# Reshaping a nanobody against a fish CARD protein

Our target is a CARD domain-containing protein from Oryzias melastigma, possibly just one domain of it: FSAQNLREIRPKFIENVSDPTLKKLLLKLRQCEVITSNEEEKVRAPELKSERARILFDTVKNKGEKASSILMKSLQEEDEFCFDNLMLGIDQ

Our starting binder is a nanobody of 121 residues: QVQLVESGGGSVQAGGSLRLSCAASGYTLRGYIVAWFRQAPGKGDERVAVINWSSGSTNYADSVKGRFTISQDNAKNTVYLQMNSLKPEDTALYYCASQNIDPENFGEVNWGQGTQVTVSS

The predicted pose of the binder on its target:
Amino acid sequence: FSAQNLREIRPKFIENVSDPTLKKLLLKLRQCEVITSNEEEKVRAPELKSERARILFDTVKNKGEKASSILMKSLQEEDEFCFDNLMLGIDQ
Amino acid sequence: QVQLVESGGGSVQAGGSLRLSCAASGYTLRGYIVAWFRQAPGKGDERVAVINWSSGSTNYADSVKGRFTISQDNAKNTVYLQMNSLKPEDTALYYCASQNIDPENFGEVNWGQGTQVTVSS
Repeated sequence: FSAQNLREIRPKFIENVSDPTLKKLLLKLRQCEVITSNEEEKVRAPELKSERARILFDTVKNKGEKASSILMKSLQEEDEFCFDNLMLGIDQ
Repeated sequence: QVQLVESGGGSVQAGGSLRLSCAASGYTLRGYIVAWFRQAPGKGDERVAVINWSSGSTNYADSVKGRFTISQDNAKNTVYLQMNSLKPEDTALYYCASQNIDPENFGEVNWGQGTQVTVSS
């Protein structure tokens, strides 16, 4: 994922990802060692789903393109409907 | 040369049907998501239908659910939009786009130029 692709996806991910899907993503990213247990705790801490989604996305984005691709692959596997709706990044 | 080309637009009376085609050349749609968009006069663009080539999964805008069907023909490297029960409000420039969604090969969006659909009362 390029920086441009991630910039276009970010607001839609934060707005549209469901809480059950966020929990599945956290599990996969821990299993793949993309995020640490401390980072997982920081993602889980906010009460607002949008804040949890923001922290998760930005944490993974700051780790580079390989980490971001693992996040997006995991989203595709866990919630293809959400993933497909993030693609083709024109504002609608 | 990489191209995405729409065809099948035209004029039709309300209640009629049209089928649009979106054909890719210079690349395979394998590993891509493909969507149809429309731009009506005085309105922003609307994504009307989406197909994930690999899974065959589809998504539709509420405005077209039950009337439009997106489909694929793997042998022809082509995506279709079957439009039934057309309304004057469906009048727009219809265009397709494709994006490589393979995690190893995330790519740029390829845009078509569009085909005009006009629905008269």

The nanobody sits against a helical face of the target that includes K73, Q76, E80, F81, F83, D84 and N85, with loop residues F1, M87, L88 and I90 alongside. Numbering runs sequentially along each chain, without an antibody scheme.

Every structure and outcome here is computed, and none is measured. Mutations are always in the binder, and each mutant is built on and compared with the best design so far, which we call the reference.

## S57→T and F106→Y

In CDR2, S57 hydrogen-bonds to target E80. In CDR3, F106 rests against target F1 and M87. With these mutations, predicted affinity rises, and this mutant becomes the reference.

T57 gives up the E80 bond and only grazes the target. Y106 lies against target F1, K73 and F83, hydrogen-bonding to Q76 and the K73 backbone, while binder I101 gains a backbone bond to Q76. The added hydroxyl plausibly anchors the ring, though the two mutations are not separated.

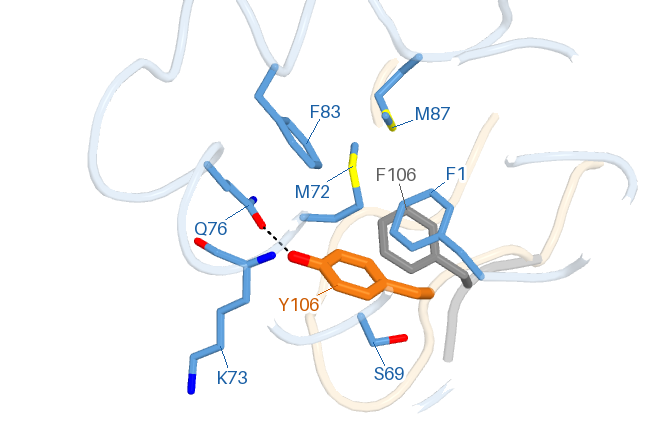
F106→Y near target F1, K73, Q76 and F83, with the old side chain gray, the new one orange and target residues blue. These views use one predicted model apiece and draw its polar contacts as dashes; the text follows the consensus of the predictions, so the two can differ.

## S98→Y and Q99→T

In CDR3, S98 brushes target L88, while Q99 packs against target M87 and L88 and hydrogen-bonds to the L88 backbone. Binding of this mutant is expected to fall far below the reference.

No reliable pose emerges. Threonine may be too short for glutamine's bond, or tyrosine too bulky for its place.

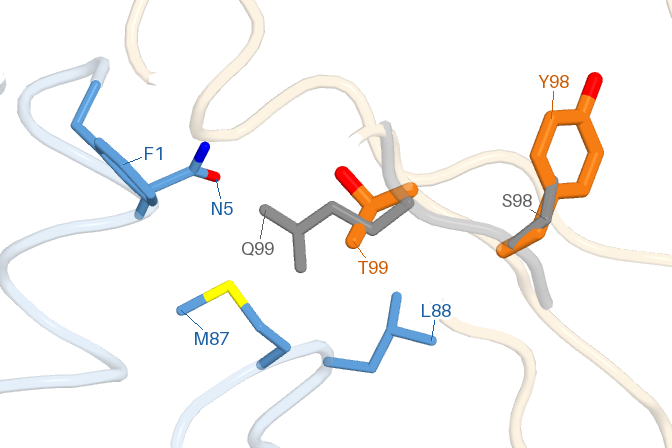
S98→Y and Q99→T overlaid on the reference pose, near target M87 and L88.

## I101→V and Y106→F

I101 contacts target F83, M87 and Q76, and Y106 bonds to target K73 and Q76. Were the binder to take on this pair, the predicted result would be a loss of binding.

V101 keeps the packing but loses the Q76 bond. F106 shifts toward target N5, I9 and M87, with no hydrogen bonds. Binder T57 picks up target E80, apparently without compensating, which supports a role for the tyrosine hydroxyl.

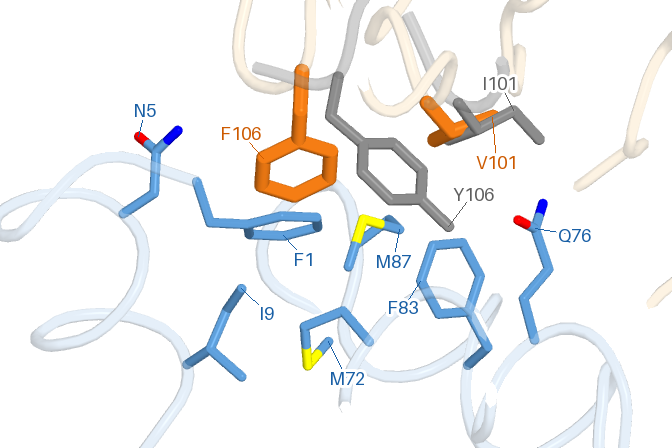
I101→V and Y106→F near target F1, Q76, F83 and M87.

## Q99→H and Y106→R

Q99 holds the target's L88 backbone, and Y106 sits between target F1, K73 and F83. The bottom line is much poorer predicted binding.

The complex has no dependable geometry. Histidine may not reproduce glutamine's reach, and arginine could bring an unwelcome positive charge near target K73.

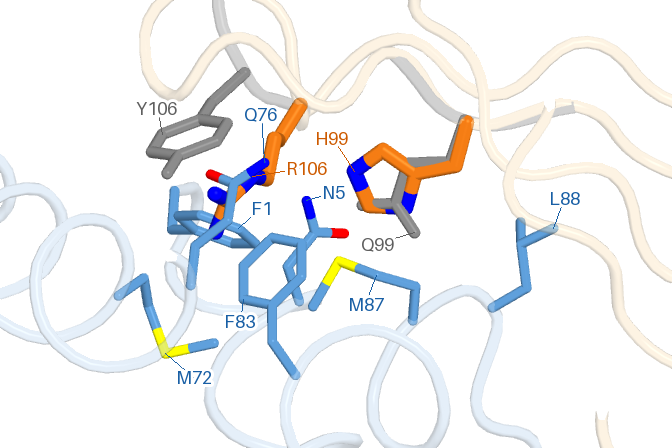
Q99→H and Y106→R overlaid on the reference pose, near target F1, Q76 and L88.

## N59→L and A97→T

N59, in CDR2, leans on target F81, and A97, in CDR3, on target L88. With both replaced, affinity will probably drop sharply.

We get no trustworthy pose. Branched threonine might crowd L88 where alanine fits, but leucine's share cannot be separated.

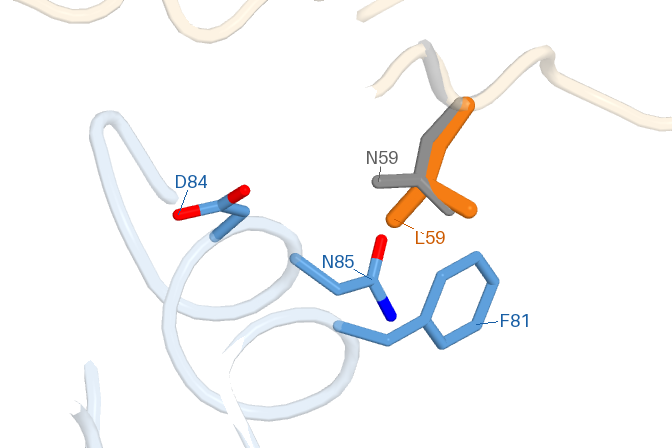
N59→L overlaid on the reference pose, near target F81, D84 and N85.

## P103→V and Y106→L

Both P103 and Y106 touch target K73, and the tyrosine also bonds to target Q76. We expect this mutant to bind less well than the reference.

V103 spreads across target S69, M72 and K73, but L106 keeps only target F1, and binder W111 leaves target I90. Extra valine packing seemingly cannot replace the ring and its hydrogen bonds.

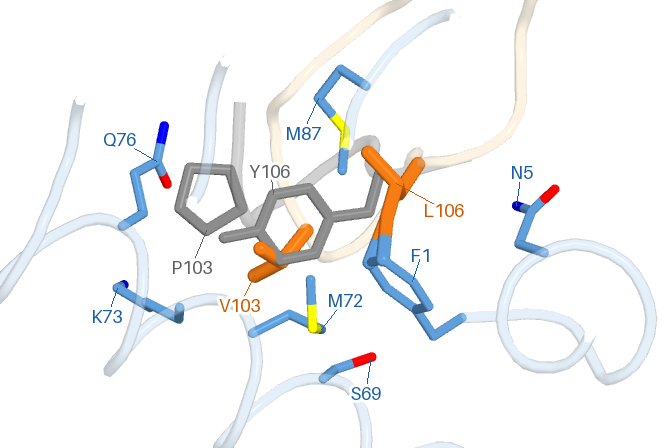
P103→V and Y106→L near target F1, S69, M72 and K73.

## Q99→E and Y106→F

Q99 and Y106 hydrogen-bond to the target backbone at L88 and K73, respectively. Adopting this pair would bring a large loss of modelled binding.

No convincing pose forms. F106 has kept a pose before, so suspicion falls on E99: glutamate has glutamine's shape but cannot donate a hydrogen bond to a backbone carbonyl.

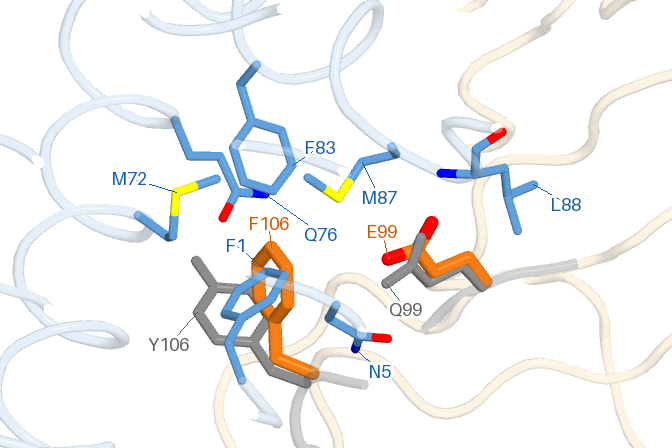
Q99→E and Y106→F overlaid on the reference pose, near target F1, Q76 and L88.

## T58→I and Y106→N

T58, in CDR2, just skims target F81, while Y106 packs against target F1, K73 and F83. The prediction comes down to poorer binding.

I58 remains peripheral. N106 makes only a backbone bond to target N5. Binder P103 gains one to target S69, but binder I101 loses target Q76 and M87. A small polar residue apparently cannot fill the tyrosine's place.

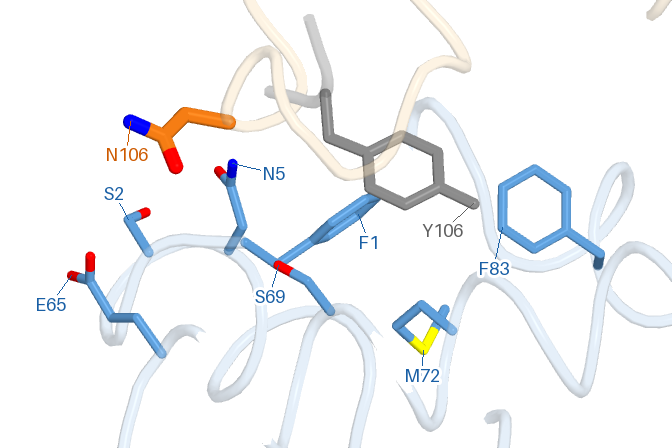
Y106→N near target F1, N5, M72 and F83.

## S55→R and Q99→I

S55, in CDR2, sits at the fringe of target E80 and D84, and Q99 grips target L88. With these mutations, affinity is likely to decrease greatly.

The pose is uncertain. Arginine might suit those acidic neighbors, but isoleucine cannot make a side-chain hydrogen bond, which may matter more.

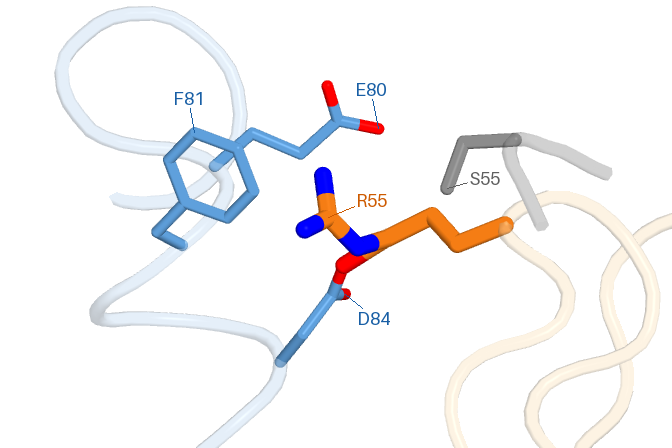
S55→R near target E80, F81 and D84.

## Q99→R and Y106→L

Q99 covers target M87 and L88, while Y106 bonds to target K73 and Q76. For this mutant, binding is expected to decrease relative to the reference.

R99 forms a salt bridge with target E8, bonds to the M87 backbone and still packs against L88. A long hydrogen-bond donor may therefore partly substitute for glutamine. However, L106 touches only target N5 and M87, and binder F37, R47 and I101 each lose contact.

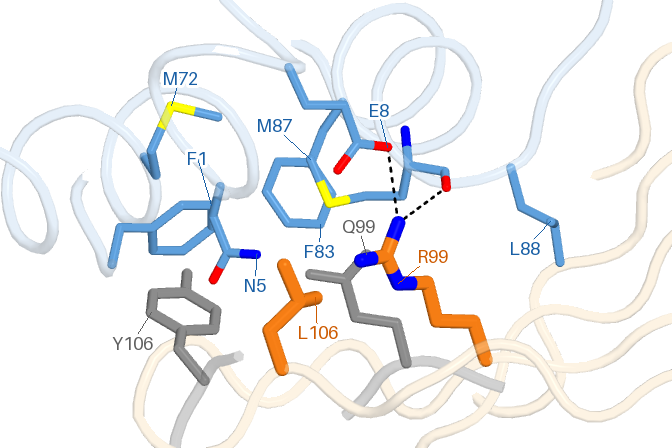
Q99→R and Y106→L near target N5, E8, M87 and L88.

## A35→V and Y106→T

A35, in CDR1, nestles against target L88, and Y106 spans target F1, K73 and F83. Were the binder to carry both mutations, predicted binding would suffer badly.

No clear pose results. Valine may overfill the space beside L88, while threonine probably cannot reach the tyrosine's partners.

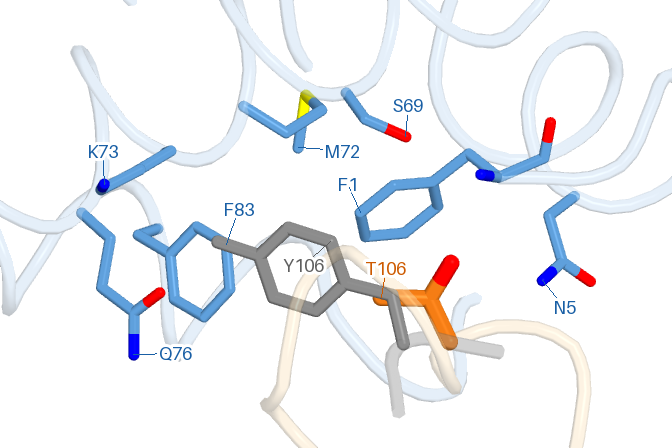
Y106→T overlaid on the reference pose, near target F1, K73, Q76 and F83.

## I101→L and P103→V

I101 lies on target F83 and M87 and bonds to Q76, while P103 meets target K73. On balance, predicted binding is about unaffected, and we keep the reference.

L101 preserves the packing without the Q76 bond, and V103 makes no lasting contact. Binder N59 and Y106 gain bonds to target N85 and the M72 backbone. This tolerance of valine suggests that Y106→L drove the earlier decline with P103→V.

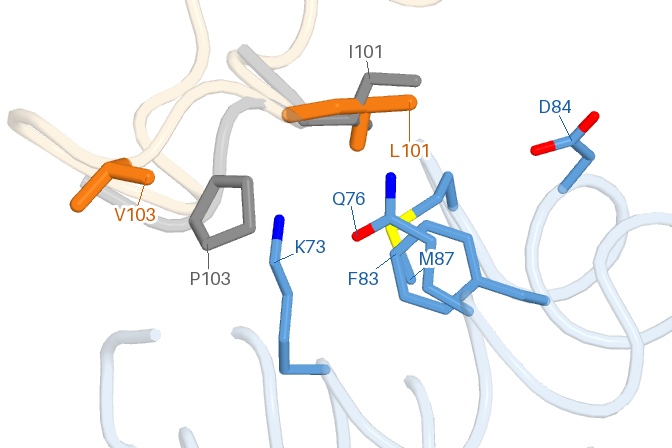
I101→L and P103→V near target K73, Q76, F83 and M87.

## N59→F and D102→E

N59 touches target F81, while D102, in CDR3, has no stable partner on the target. With this pair, affinity will probably increase, and the mutant becomes our reference.

F59 extends over target F81, D84 and N85, and binder T57 now packs against F81, although binder W111 loses target I90. E102 stays out of contact. The broad ring is the likelier contributor, perhaps covering this patch in a way that asparagine and leucine cannot.

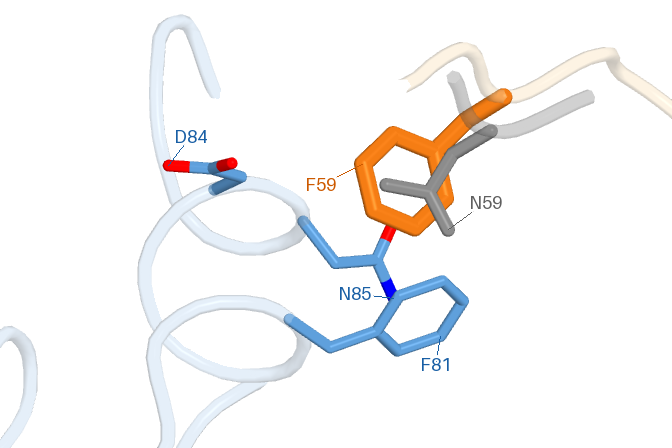
N59→F near target F81, D84 and N85.

## N52→Q and Y106→D

N52, in CDR2, packs against and hydrogen-bonds to target D84. Y106 now also touches target S69 and M72. Binding is expected to end up far below the reference.

There is no credible pose. Glutamine may overshoot D84, and aspartate puts a charge among largely hydrophobic neighbors.

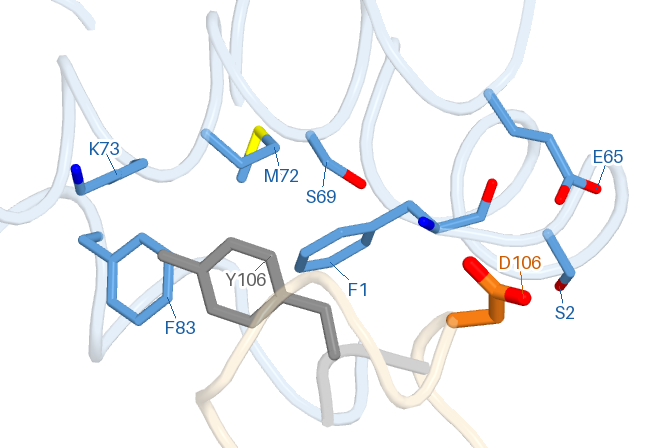
N52→Q's companion mutation, Y106→D, overlaid on the reference pose near target F1, M72, K73 and F83.

## P103→R and G107→A

P103 rests on target K73, and G107, also in CDR3, grazes target N5. Taking on these mutations would mean a severe loss of predicted binding.

The binder finds no settled position. Arginine could repel K73, or the loop may need glycine's flexibility.

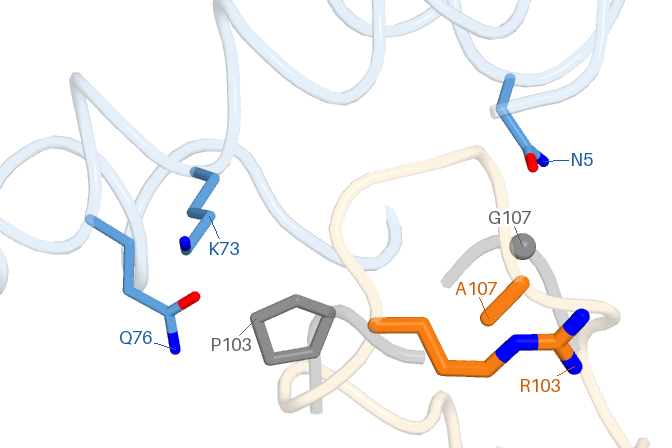
P103→R and G107→A overlaid on the reference pose, near target N5, K73 and Q76.

## S54→N and V109→I

S54, in CDR2, makes no persistent target contact, while V109, in CDR3, packs against target L88. The verdict is improved predicted binding, so this becomes the reference.

N54 stays uninvolved, and I109 keeps L88. Binder Q99 gains a bond to target N5 and binder Y106 one to the target's M72 backbone, while binder P103 leaves target K73. Isoleucine's extra carbon may settle the loop, though neither mutation is tested alone.

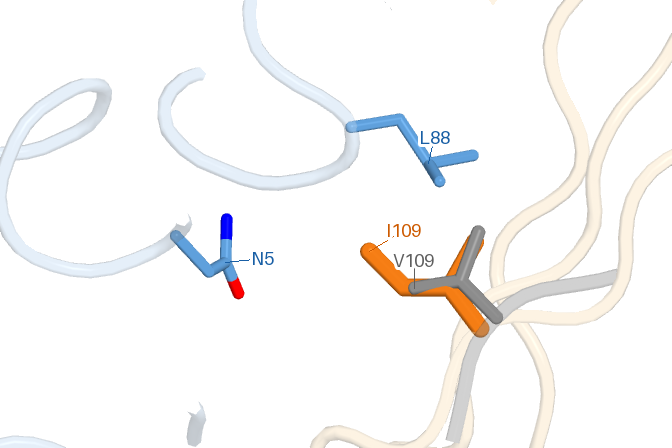
V109→I near target N5 and L88.

## I101→S and G107→V

I101 covers target F83 and M87, and G107 lies lightly against target F1 and N5. With both changed, affinity will probably fall steeply.

No pose is well defined. Serine likely surrenders the hydrophobic packing that valine and leucine retain, and valine at 107 may strain the loop.

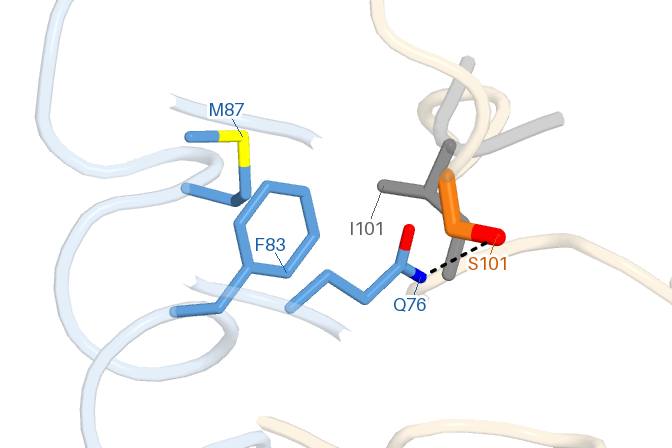
I101→S overlaid with its site's target residues Q76, F83 and M87.

## A97→F and Q99→F

Both residues touch target L88, and Q99 hydrogen-bonds to its backbone and to target N5. We expect this mutant to bind far less well than the reference.

A reliable pose is again missing. Two rings probably crowd L88 while removing glutamine's hydrogen bonds.

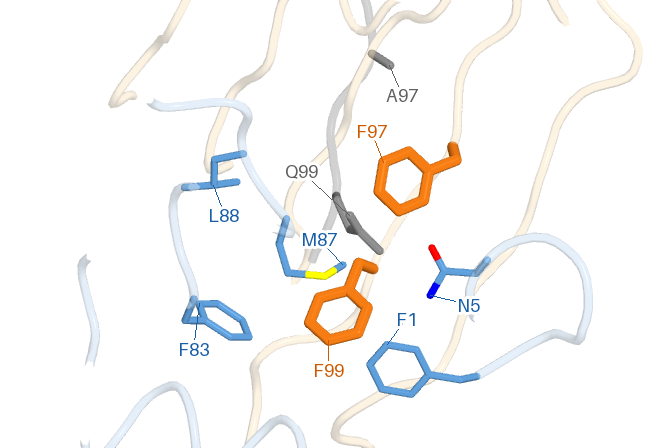
A97→F and Q99→F overlaid on the reference pose, near target N5, M87 and L88.

## The resulting design and what the target wants

The best design carries S54→N, S57→T, N59→F, D102→E, F106→Y and V109→I. It has a confidently modelled interface and is predicted to bind far better than the starting nanobody.

Its sequence is: QVQLVESGGGSVQAGGSLRLSCAASGYTLRGYIVAWFRQAPGKGDERVAVINWNSGTTFYADSVKGRFTISQDNAKNTVYLQMNSLKPEDTALYYCASQNIEPENYGEINWGQGTQVTVSS

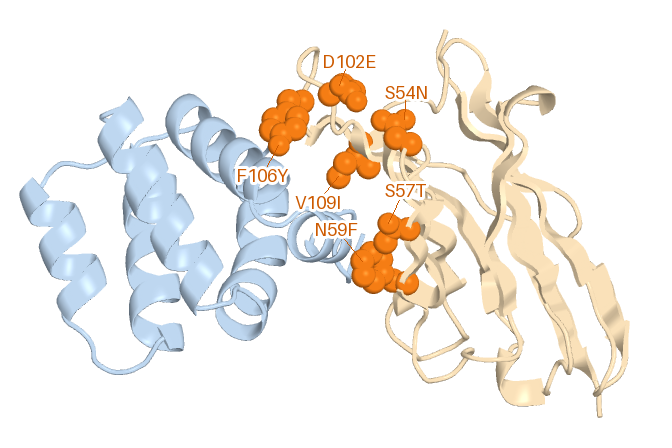
The whole final complex, with the target pale blue, the binder pale orange and side chains that differ from the start as orange spheres.

The predictions favor a hydrophobic enclosure for target M87 and L88, built from binder I33, A35, F37, A97, I101 and I109. Binder positions 35 and 97 seem best left small, while 101 suits isoleucine or leucine. Binder Q99 adds a long, neutral donor that reaches target N5 and the L88 backbone.

On either side, the predictions favor aromatics. Tyrosine at binder 106 combines packing against target F1, M72, K73 and F83 with hydrogen bonds to Q76 and the nearby backbone. Phenylalanine at binder 59 covers target F81, D84 and N85. Binder N52 and R47 supply polar links to target D84 and N85, although R47 lies near the like charge of target K12.

Every mutant that replaces binder Q99 or Y106, or enlarges A35, A97 or G107, is predicted to bind less well. Because mutations come in pairs, these are trends rather than isolated effects, but they argue against crowding L88, stiffening the loop at 107 or giving up the glutamine and tyrosine hydrogen bonds.